The binder covers a patch on 2-amino-4-hydroxy-6-hydroxymethyldihydropteridine pyrophosphokinase, from Gammaproteobacteria, where an exposed strand runs beside the start of a helix. All structures and binding effects described here are computed predictions, and none has been measured.

Target sequence: MNHAWLGIGSNVDPERNVRYAIDALRTAFPVIELSPLYRSRAVGFEGADFINLVAGVQTAMTPLELRTWLRNLEDNQGRDRGSPKFSNRVIDVDILLYDDTIMNHPDLVLPRPEILRFAHVLRPLADLSPDLAYPGDGRTIAELREWIALDESGLRPIDPGFLAWD

Starting 71-residue minibinder: DDLEARLRIVKDGRDYILILQVGPYRVTLRFFDVETKEDILSMSRSYAPGVNLAEFARKMLETFIRMLAAQ

Here is the predicted structure of the unmutated complex.
């Protein structure tokens, strides 16, 4: 079994779409952990708010098999009847890390570069796995969060009650 | 130092080199396209002291080949 960290986001009916994706992940991956959830919004702009979180799962899939499985989840969820062209994404589920693997492939790069660029990825990852070593770096996720000091002021923690039992 | 093994693979008239490199702390696999001079896939993982290195590398290669075969 391998450990994968998945970045999850939605800005189209995000509570419903995040709940659907989490339910699908729970069914497919019995060993799963969730970070705190965050709402984020565009600064200085009218824009749809996102909900973002990170999930940690155990899987027997290879990185590329997992990427394909997640793409199918996104496609099935994003194939709403009112959108014949791919112009809107109702859910994104991306592989952030897979164990200590450094990997380059046209369809998947690990560790995912966005981890160190966006607070809506780094903050929930650090909440979930602060002591995890970043592949190829001597520092933990928590140390990198502190060092990089990305602007987190646009992130608001939200109550996860919509995720089924509340 | 590093140990390296190479295997030439010809598929559909194209030449590739599968490269296994064993460094002091990491194992690296590369599937190199001779014509384009670029890797189709590269993967590396660290290993702890005392691990059965042959078994670690074998499992890594199995995963790597499984990913290549899915292309």
């Amino acid at each position: 079994m391998n450990h994968a960290w998945l970045g999850i986001g939605s800005n189209v009916d995000p509570e419903r779409n995040v709940r659907y994706a989490i339910d699908a992940l729970r069914t497919a991956f019995p060993v799963i952990e969730l970070s705190p959830l965050y709402r984020s919004r565009a600064v200085g702009f009218e824009g749809a708010d996102f909900i973002n979180l990170v999930a940690g799962v155990q899987t027997a899939m290879t990185p590329l098999e997992l990427r394909t499985w997640l793409r199918n989840l996104e496609d099935n969820q994003g194939r709403d009847r009112g959108s014949p062209k791919f112009s809107n994404r109702v859910i994104d589920v991306d592989i952030l890390l897979y164990d200590d693997t450094i990997m380059n492939h046209p369809d998947l790069v690990l560790p995912r570069p966005e981890i160190l660029r966006f607070a809506h990825v780094l903050r929930p990852l650090a909440d979930l796995s602060p002591d995890l070593a970043y592949p190829g770096d001597g520092r933990t996720i928590a140390e990198l969060r502190e060092w990089i000091a990305l602007d987190e002021s646009g992130l608001r923690p939200i109550d996860p009650g919509f995720l089924a039992w509340d | 130092d590093d140990l390296e093994a190479r295997l030439r693979i010809v598929k559909d008239g194209r030449d590739y080199i599968l490269i296994l490199q064993v460094g002091p702390y990491r194992v690296t696999l590369r599937f190199f396209d001779v014509e384009t001079k670029e890797d189709i896939l590269s993967m590396s993982r660290s290993y702890a002291p005392g691990v059965n290195l042959a078994e670690f590398a074998r499992k890594m290669l199995e995963t790597f080949i499984r990913m290549l075969a899915a292309q």

The binder's fourth strand pairs with the backbone of target Ile102 and Asn104, while its helix lies against target Thr62 through Glu65. Each trial changes the template, meaning the best design so far.

Trial 1 makes Leu41Met and Arg45Asp in the pairing strand. Leu41 rests on target Met103 and His105; Arg45 touches target Thr101 and forms a salt bridge with Asp100. The variant is predicted to bind far more weakly. No reliable pose emerges, plausibly because aspartate turns the attraction to Asp100 into repulsion.

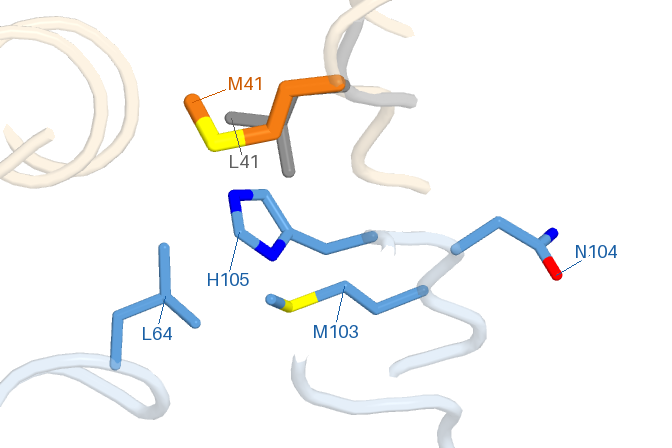
Leu41Met on the template's pose near target Met103 and His105, with the old side chain gray, the new one orange and target residues blue. Here and below, any dashes link polar atoms that lie close in one sampled model; only those that persist from model to model count as bonds in the text.

Trial 2 combines Ser44His and Arg45Gln. Ser44 shares a backbone hydrogen bond with target Ile102, beside the arginine's salt bridge. The pair underperforms badly in silico. Its placement is uncertain; neutral glutamine cannot keep the charge pair, though histidine's bulk may also matter.

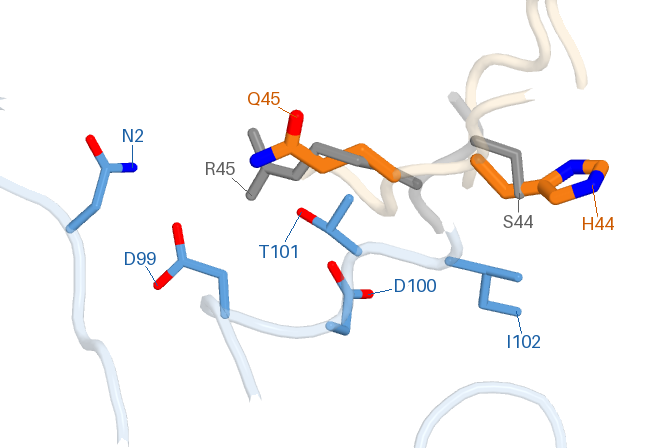
Ser44His and Arg45Gln beside target Asp100, Thr101 and Ile102.

Trial 3 introduces Ile40Pro in the strand and Arg66Phe in the helix. Ile40 grazes target Asn104 through Pro106, while Arg66 hydrogen-bonds to the target's Ala60 backbone, touches Thr62 and pairs with Glu65. The changes are predicted to destabilize the complex severely, leaving no dependable pose. Proline may distort the strand, and phenylalanine cannot supply arginine's polar bonds.

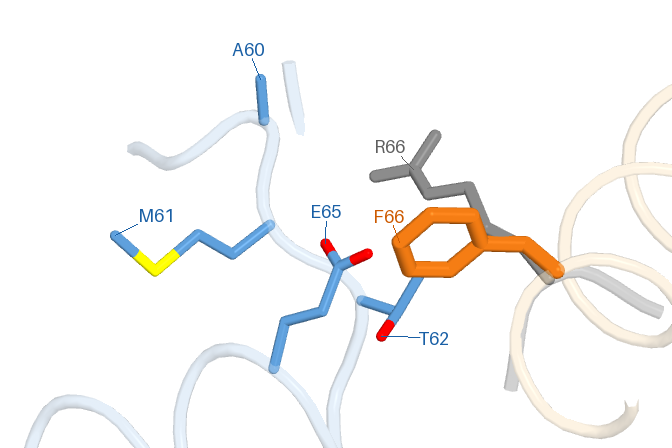
Arg66Phe on the template's pose, near target Ala60, Thr62 and Glu65.

Trial 4 applies Ser42Glu and Ser44Leu, where the binder's backbone bonds to target Asn104 and Ile102. This is predicted to impair binding sharply. No clear binding mode results. Backbone bonds do not require serine, so the added bulk or charge may be responsible.

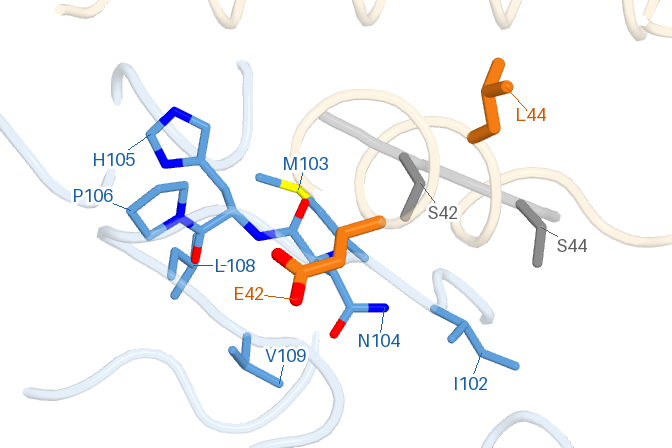
Ser42Glu and Ser44Leu on the template's pose, along target Ile102 through Pro106.

Trial 5 tests Ser46His and Met67Phe. Strand residue Ser46 hydrogen-bonds to target Asp100, and helix residue Met67 nestles among target Thr62, Pro63, Leu64 and Met103. Much weaker binding is predicted, with no settled pose. A rigid ring may fit poorly where flexible methionine lies, although the two changes cannot be separated.

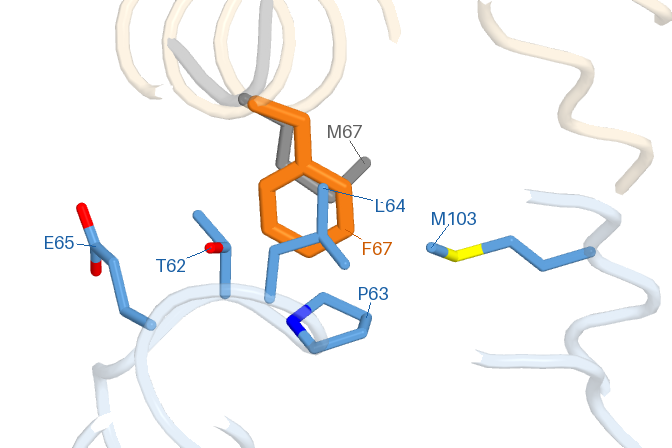
Met67Phe on the template's pose, among target Thr62, Pro63, Leu64 and Met103.

Trial 6 makes Met43Leu and Arg45Leu. Both original strand residues touch target Thr101, and the arginine also pairs with Asp100. In silico, the variant underperforms by a wide margin. It cannot be placed reliably, and removal of the salt bridge is again a possible cause.

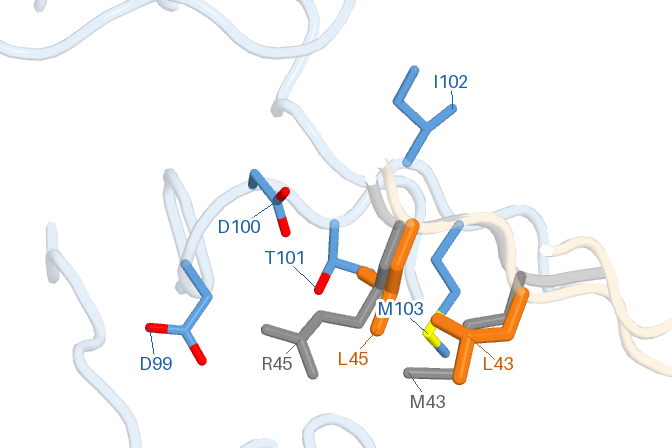
Met43Leu and Arg45Leu on the template's pose, near target Asp100 and Thr101.

Trial 7 pairs Leu41Phe with Ser42Thr. Leu41 lies against target Met103 and His105, and Ser42 bonds to the backbone of target Asn104. The pair is predicted to improve binding and enters the template. Both new residues keep those contacts, although binder Gln71 loses its hold on target His105. The ring may cover the surface more fully, and threonine generally favors strands, but neither effect is isolated.

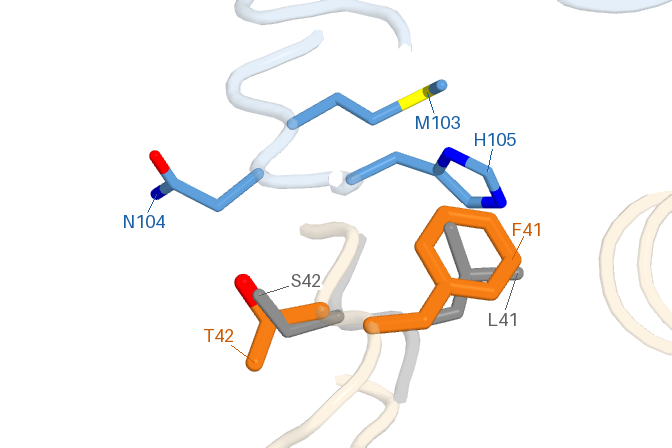
Leu41Phe and Ser42Thr beside target Met103, Asn104 and His105.

Trial 8 introduces Phe41Thr and Met43Leu, replacing the ring on target Met103 and His105 and the methionine on target Thr101. The complex is predicted to be strongly destabilized. No trustworthy pose remains, perhaps because both shorter side chains reach less of the target.

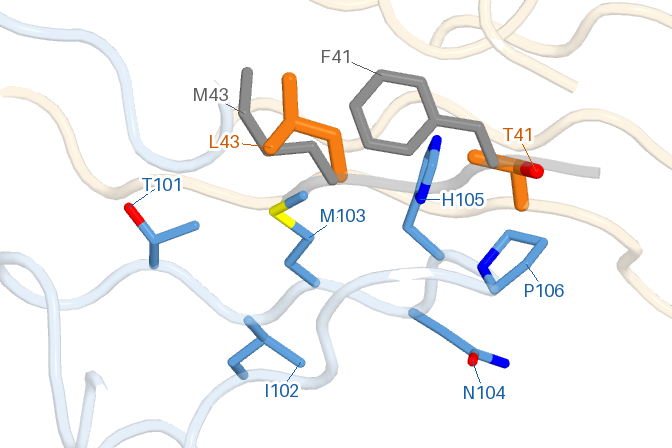
Phe41Thr and Met43Leu along target Thr101 through Pro106.

Trial 9 combines Phe41Leu, over target Met103 and His105, with Arg66Glu, at the salt bridge to target Glu65. This design is predicted to bind much more weakly, and its position is unresolved. Leucine is compatible with the starting pose, so repulsion between the two glutamates is the likelier cause.

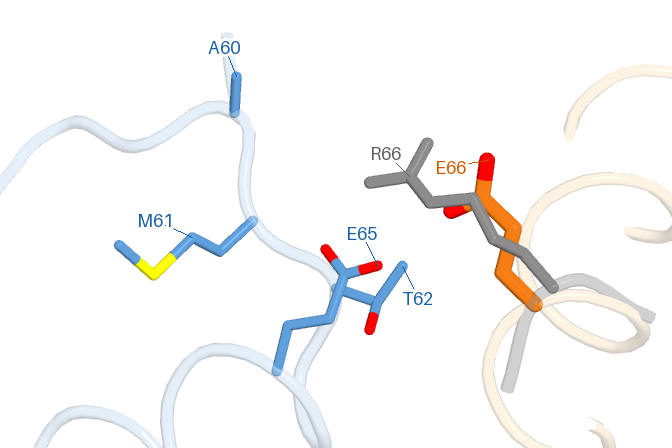
Arg66Glu on the template's pose, near target Ala60, Thr62 and Glu65.

Trial 10 makes Thr42Ser and Met43Trp, at the backbone bond to target Asn104 and the contact with target Thr101. It underperforms heavily in silico. Serine keeps the backbone bond, and tryptophan hydrogen-bonds to Thr101 and reaches target Met103. However, binder Arg45 leaves Thr101, and binder Arg66 loses target Ala60 and Thr62. The large ring may gain local contacts by displacing other parts of the interface.

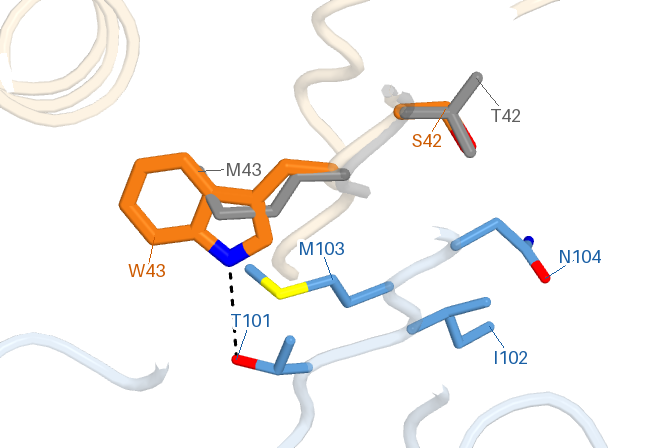
Thr42Ser and Met43Trp along target Thr101 through Asn104.

Trial 11 tests Ile40Tyr and Phe41Ile. Ile40 only brushes the target around Pro106, while Phe41 covers target Met103 and His105. The changes are predicted to impair binding greatly. Tyrosine settles on Pro106 and binder Gln71 regains its hydrogen bond to His105, but isoleucine touches only His105. Losing Met103 may outweigh those peripheral gains.

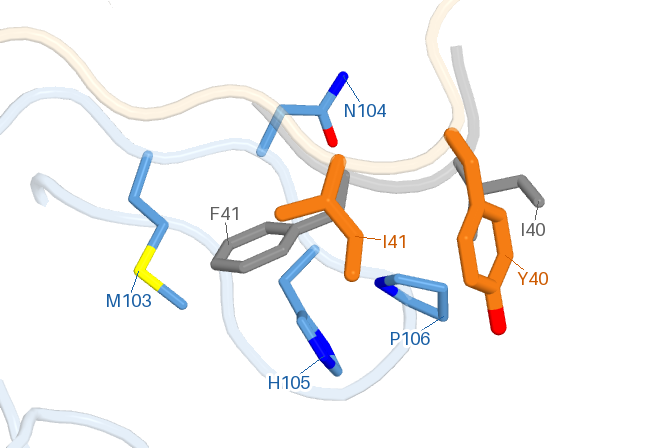
Ile40Tyr and Phe41Ile near target Met103, His105 and Pro106.

Trial 12 applies Phe41Arg and Gln71Phe. The ring being replaced sits on target Met103 and His105, and the terminal glutamine skims target Leu64, His105 and Asp107. Far weaker binding is predicted, without a credible pose. A charged side chain probably suits the surface around Met103 poorly.

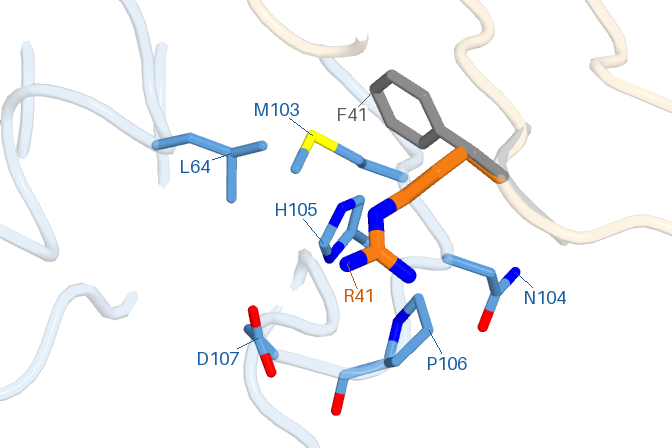
Phe41Arg on the template's pose, near target Met103 and His105.

Trial 13 makes Met43Ala, trimming the side chain that lies on target Thr101. This is predicted to destabilize the complex greatly. The binder has no well-defined placement, and since only one residue changes, the methionine appears important, whether for covering the target or for supporting the binder's fold.

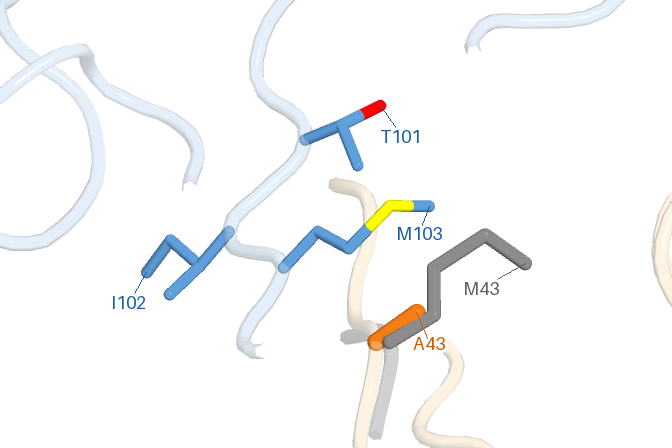
Met43Ala beside target Thr101, Ile102 and Met103.

Trial 14 combines Ser44Val, at the backbone bond to target Ile102, with Gln71Tyr, at the terminus loosely touching target His105. The variant underperforms severely in silico. Valine keeps the bond, but tyrosine finds no lasting contact, binder Arg26 leaves Ile102, and binder Arg66 loses its bond to target Ala60. Branching at position 44 may crowd neighboring side chains.

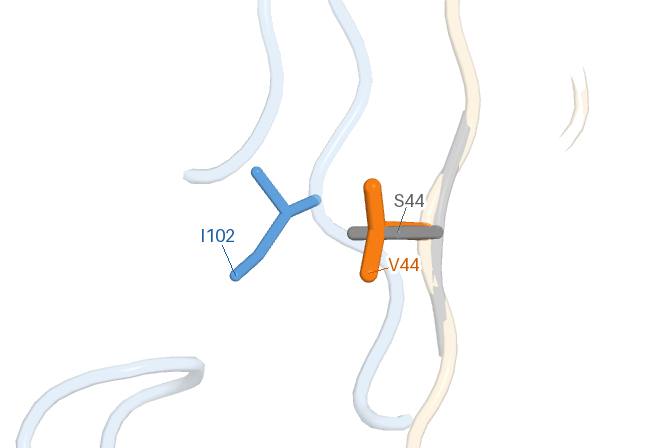
Ser44Val beside target Ile102.

Trial 15 makes Ala70Met, at a helix position with no consistent target contact. The variant is predicted to bind more tightly and becomes the template. Methionine reaches target Leu64 and Glu65, probably burying surface that alanine is too short to cover.

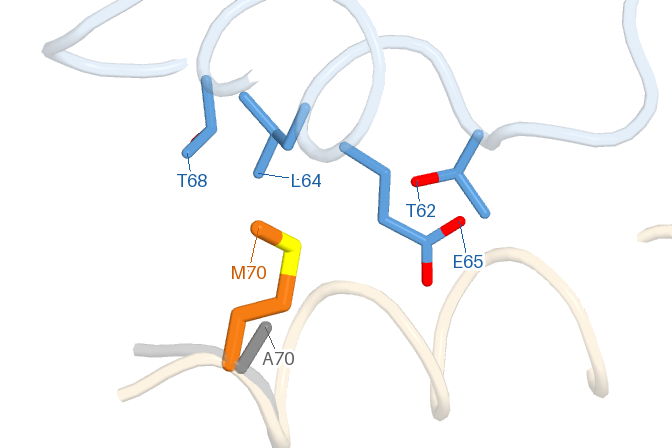
Ala70Met near target Thr62, Leu64, Glu65 and Thr68.

Trial 16 introduces Arg26Ala in the third strand and Met43His in the fourth, where the old residues touch target Ile102 and Thr101, respectively. Binding is predicted to be heavily impaired. No firm pose emerges. Polar histidine may be a poor substitute for methionine, though removing the arginine could also contribute.

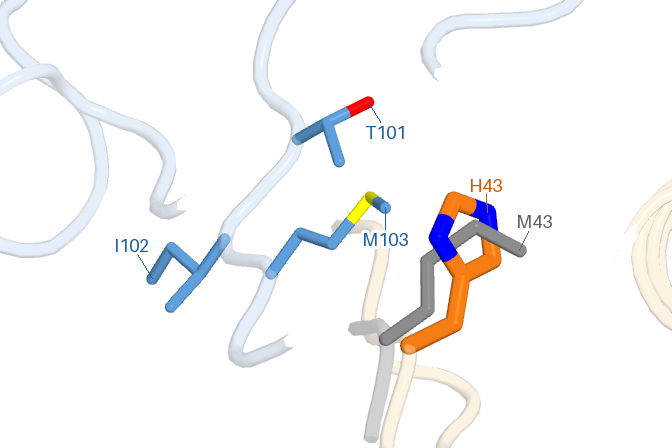
Met43His beside target Thr101, Ile102 and Met103.

Trial 17 pairs Ser46Tyr with Thr63Leu. Ser46 has a backbone hydrogen bond with target Asp100, and helix residue Thr63 rests on target Thr62. The pair outperforms the template in silico and is kept. Tyrosine trades that bond for contact with target Ile102 and Gly136, leucine spans target Thr62 and Pro63, and binder Arg45 shifts its packing from target Thr101 to Asp100. Broader nonpolar contact from either change may explain the gain.

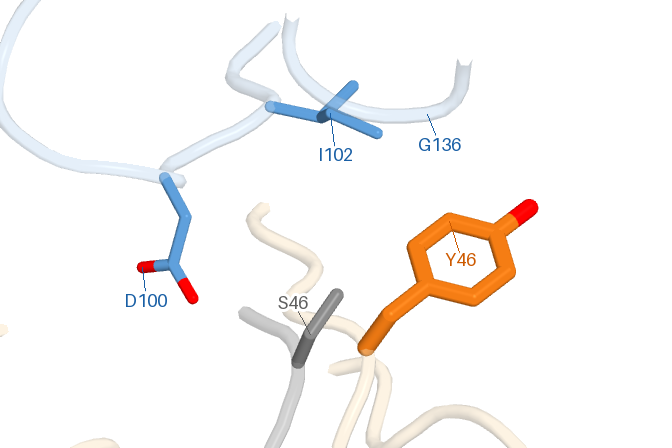
Ser46Tyr near target Asp100, Ile102 and Gly136.

The best design carries Leu41Phe, Ser42Thr, Ser46Tyr, Thr63Leu and Ala70Met. It far outperforms the starting design in silico, and its interface is modelled with confidence.

Final sequence: DDLEARLRIVKDGRDYILILQVGPYRVTLRFFDVETKEDIFTMSRYYAPGVNLAEFARKMLELFIRMLAMQ

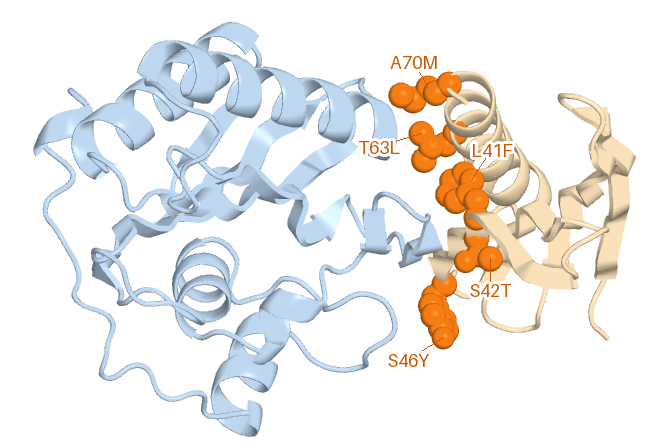
The final complex, with the target pale blue, the binder pale orange and side chains that differ from the start as orange spheres.

The predictions favor a binder strand paired with target Ile102 and Asn104 through small residues, here Thr42 and Ser44. Around them, they favor phenylalanine at binder position 41 over target Met103 and His105, and methionine at 43 over target Thr101. Binder Arg45 and Arg66 supply positive charges opposite target Asp100 and Glu65. On the binder's helix, flexible Met67 and Met70 cover the surface around target Leu64, and binder Leu63 and Tyr46, tested only together, extend the nonpolar coverage.

The predictions disfavor trimming binder Met43 to alanine. With less certainty, because the changes come in pairs, they also disfavor other replacements there, neutral or acidic residues at 45 and 66, smaller or charged residues at 41, and bulk at 44. They reward added coverage that leaves the strand pairing and both salt bridges in place.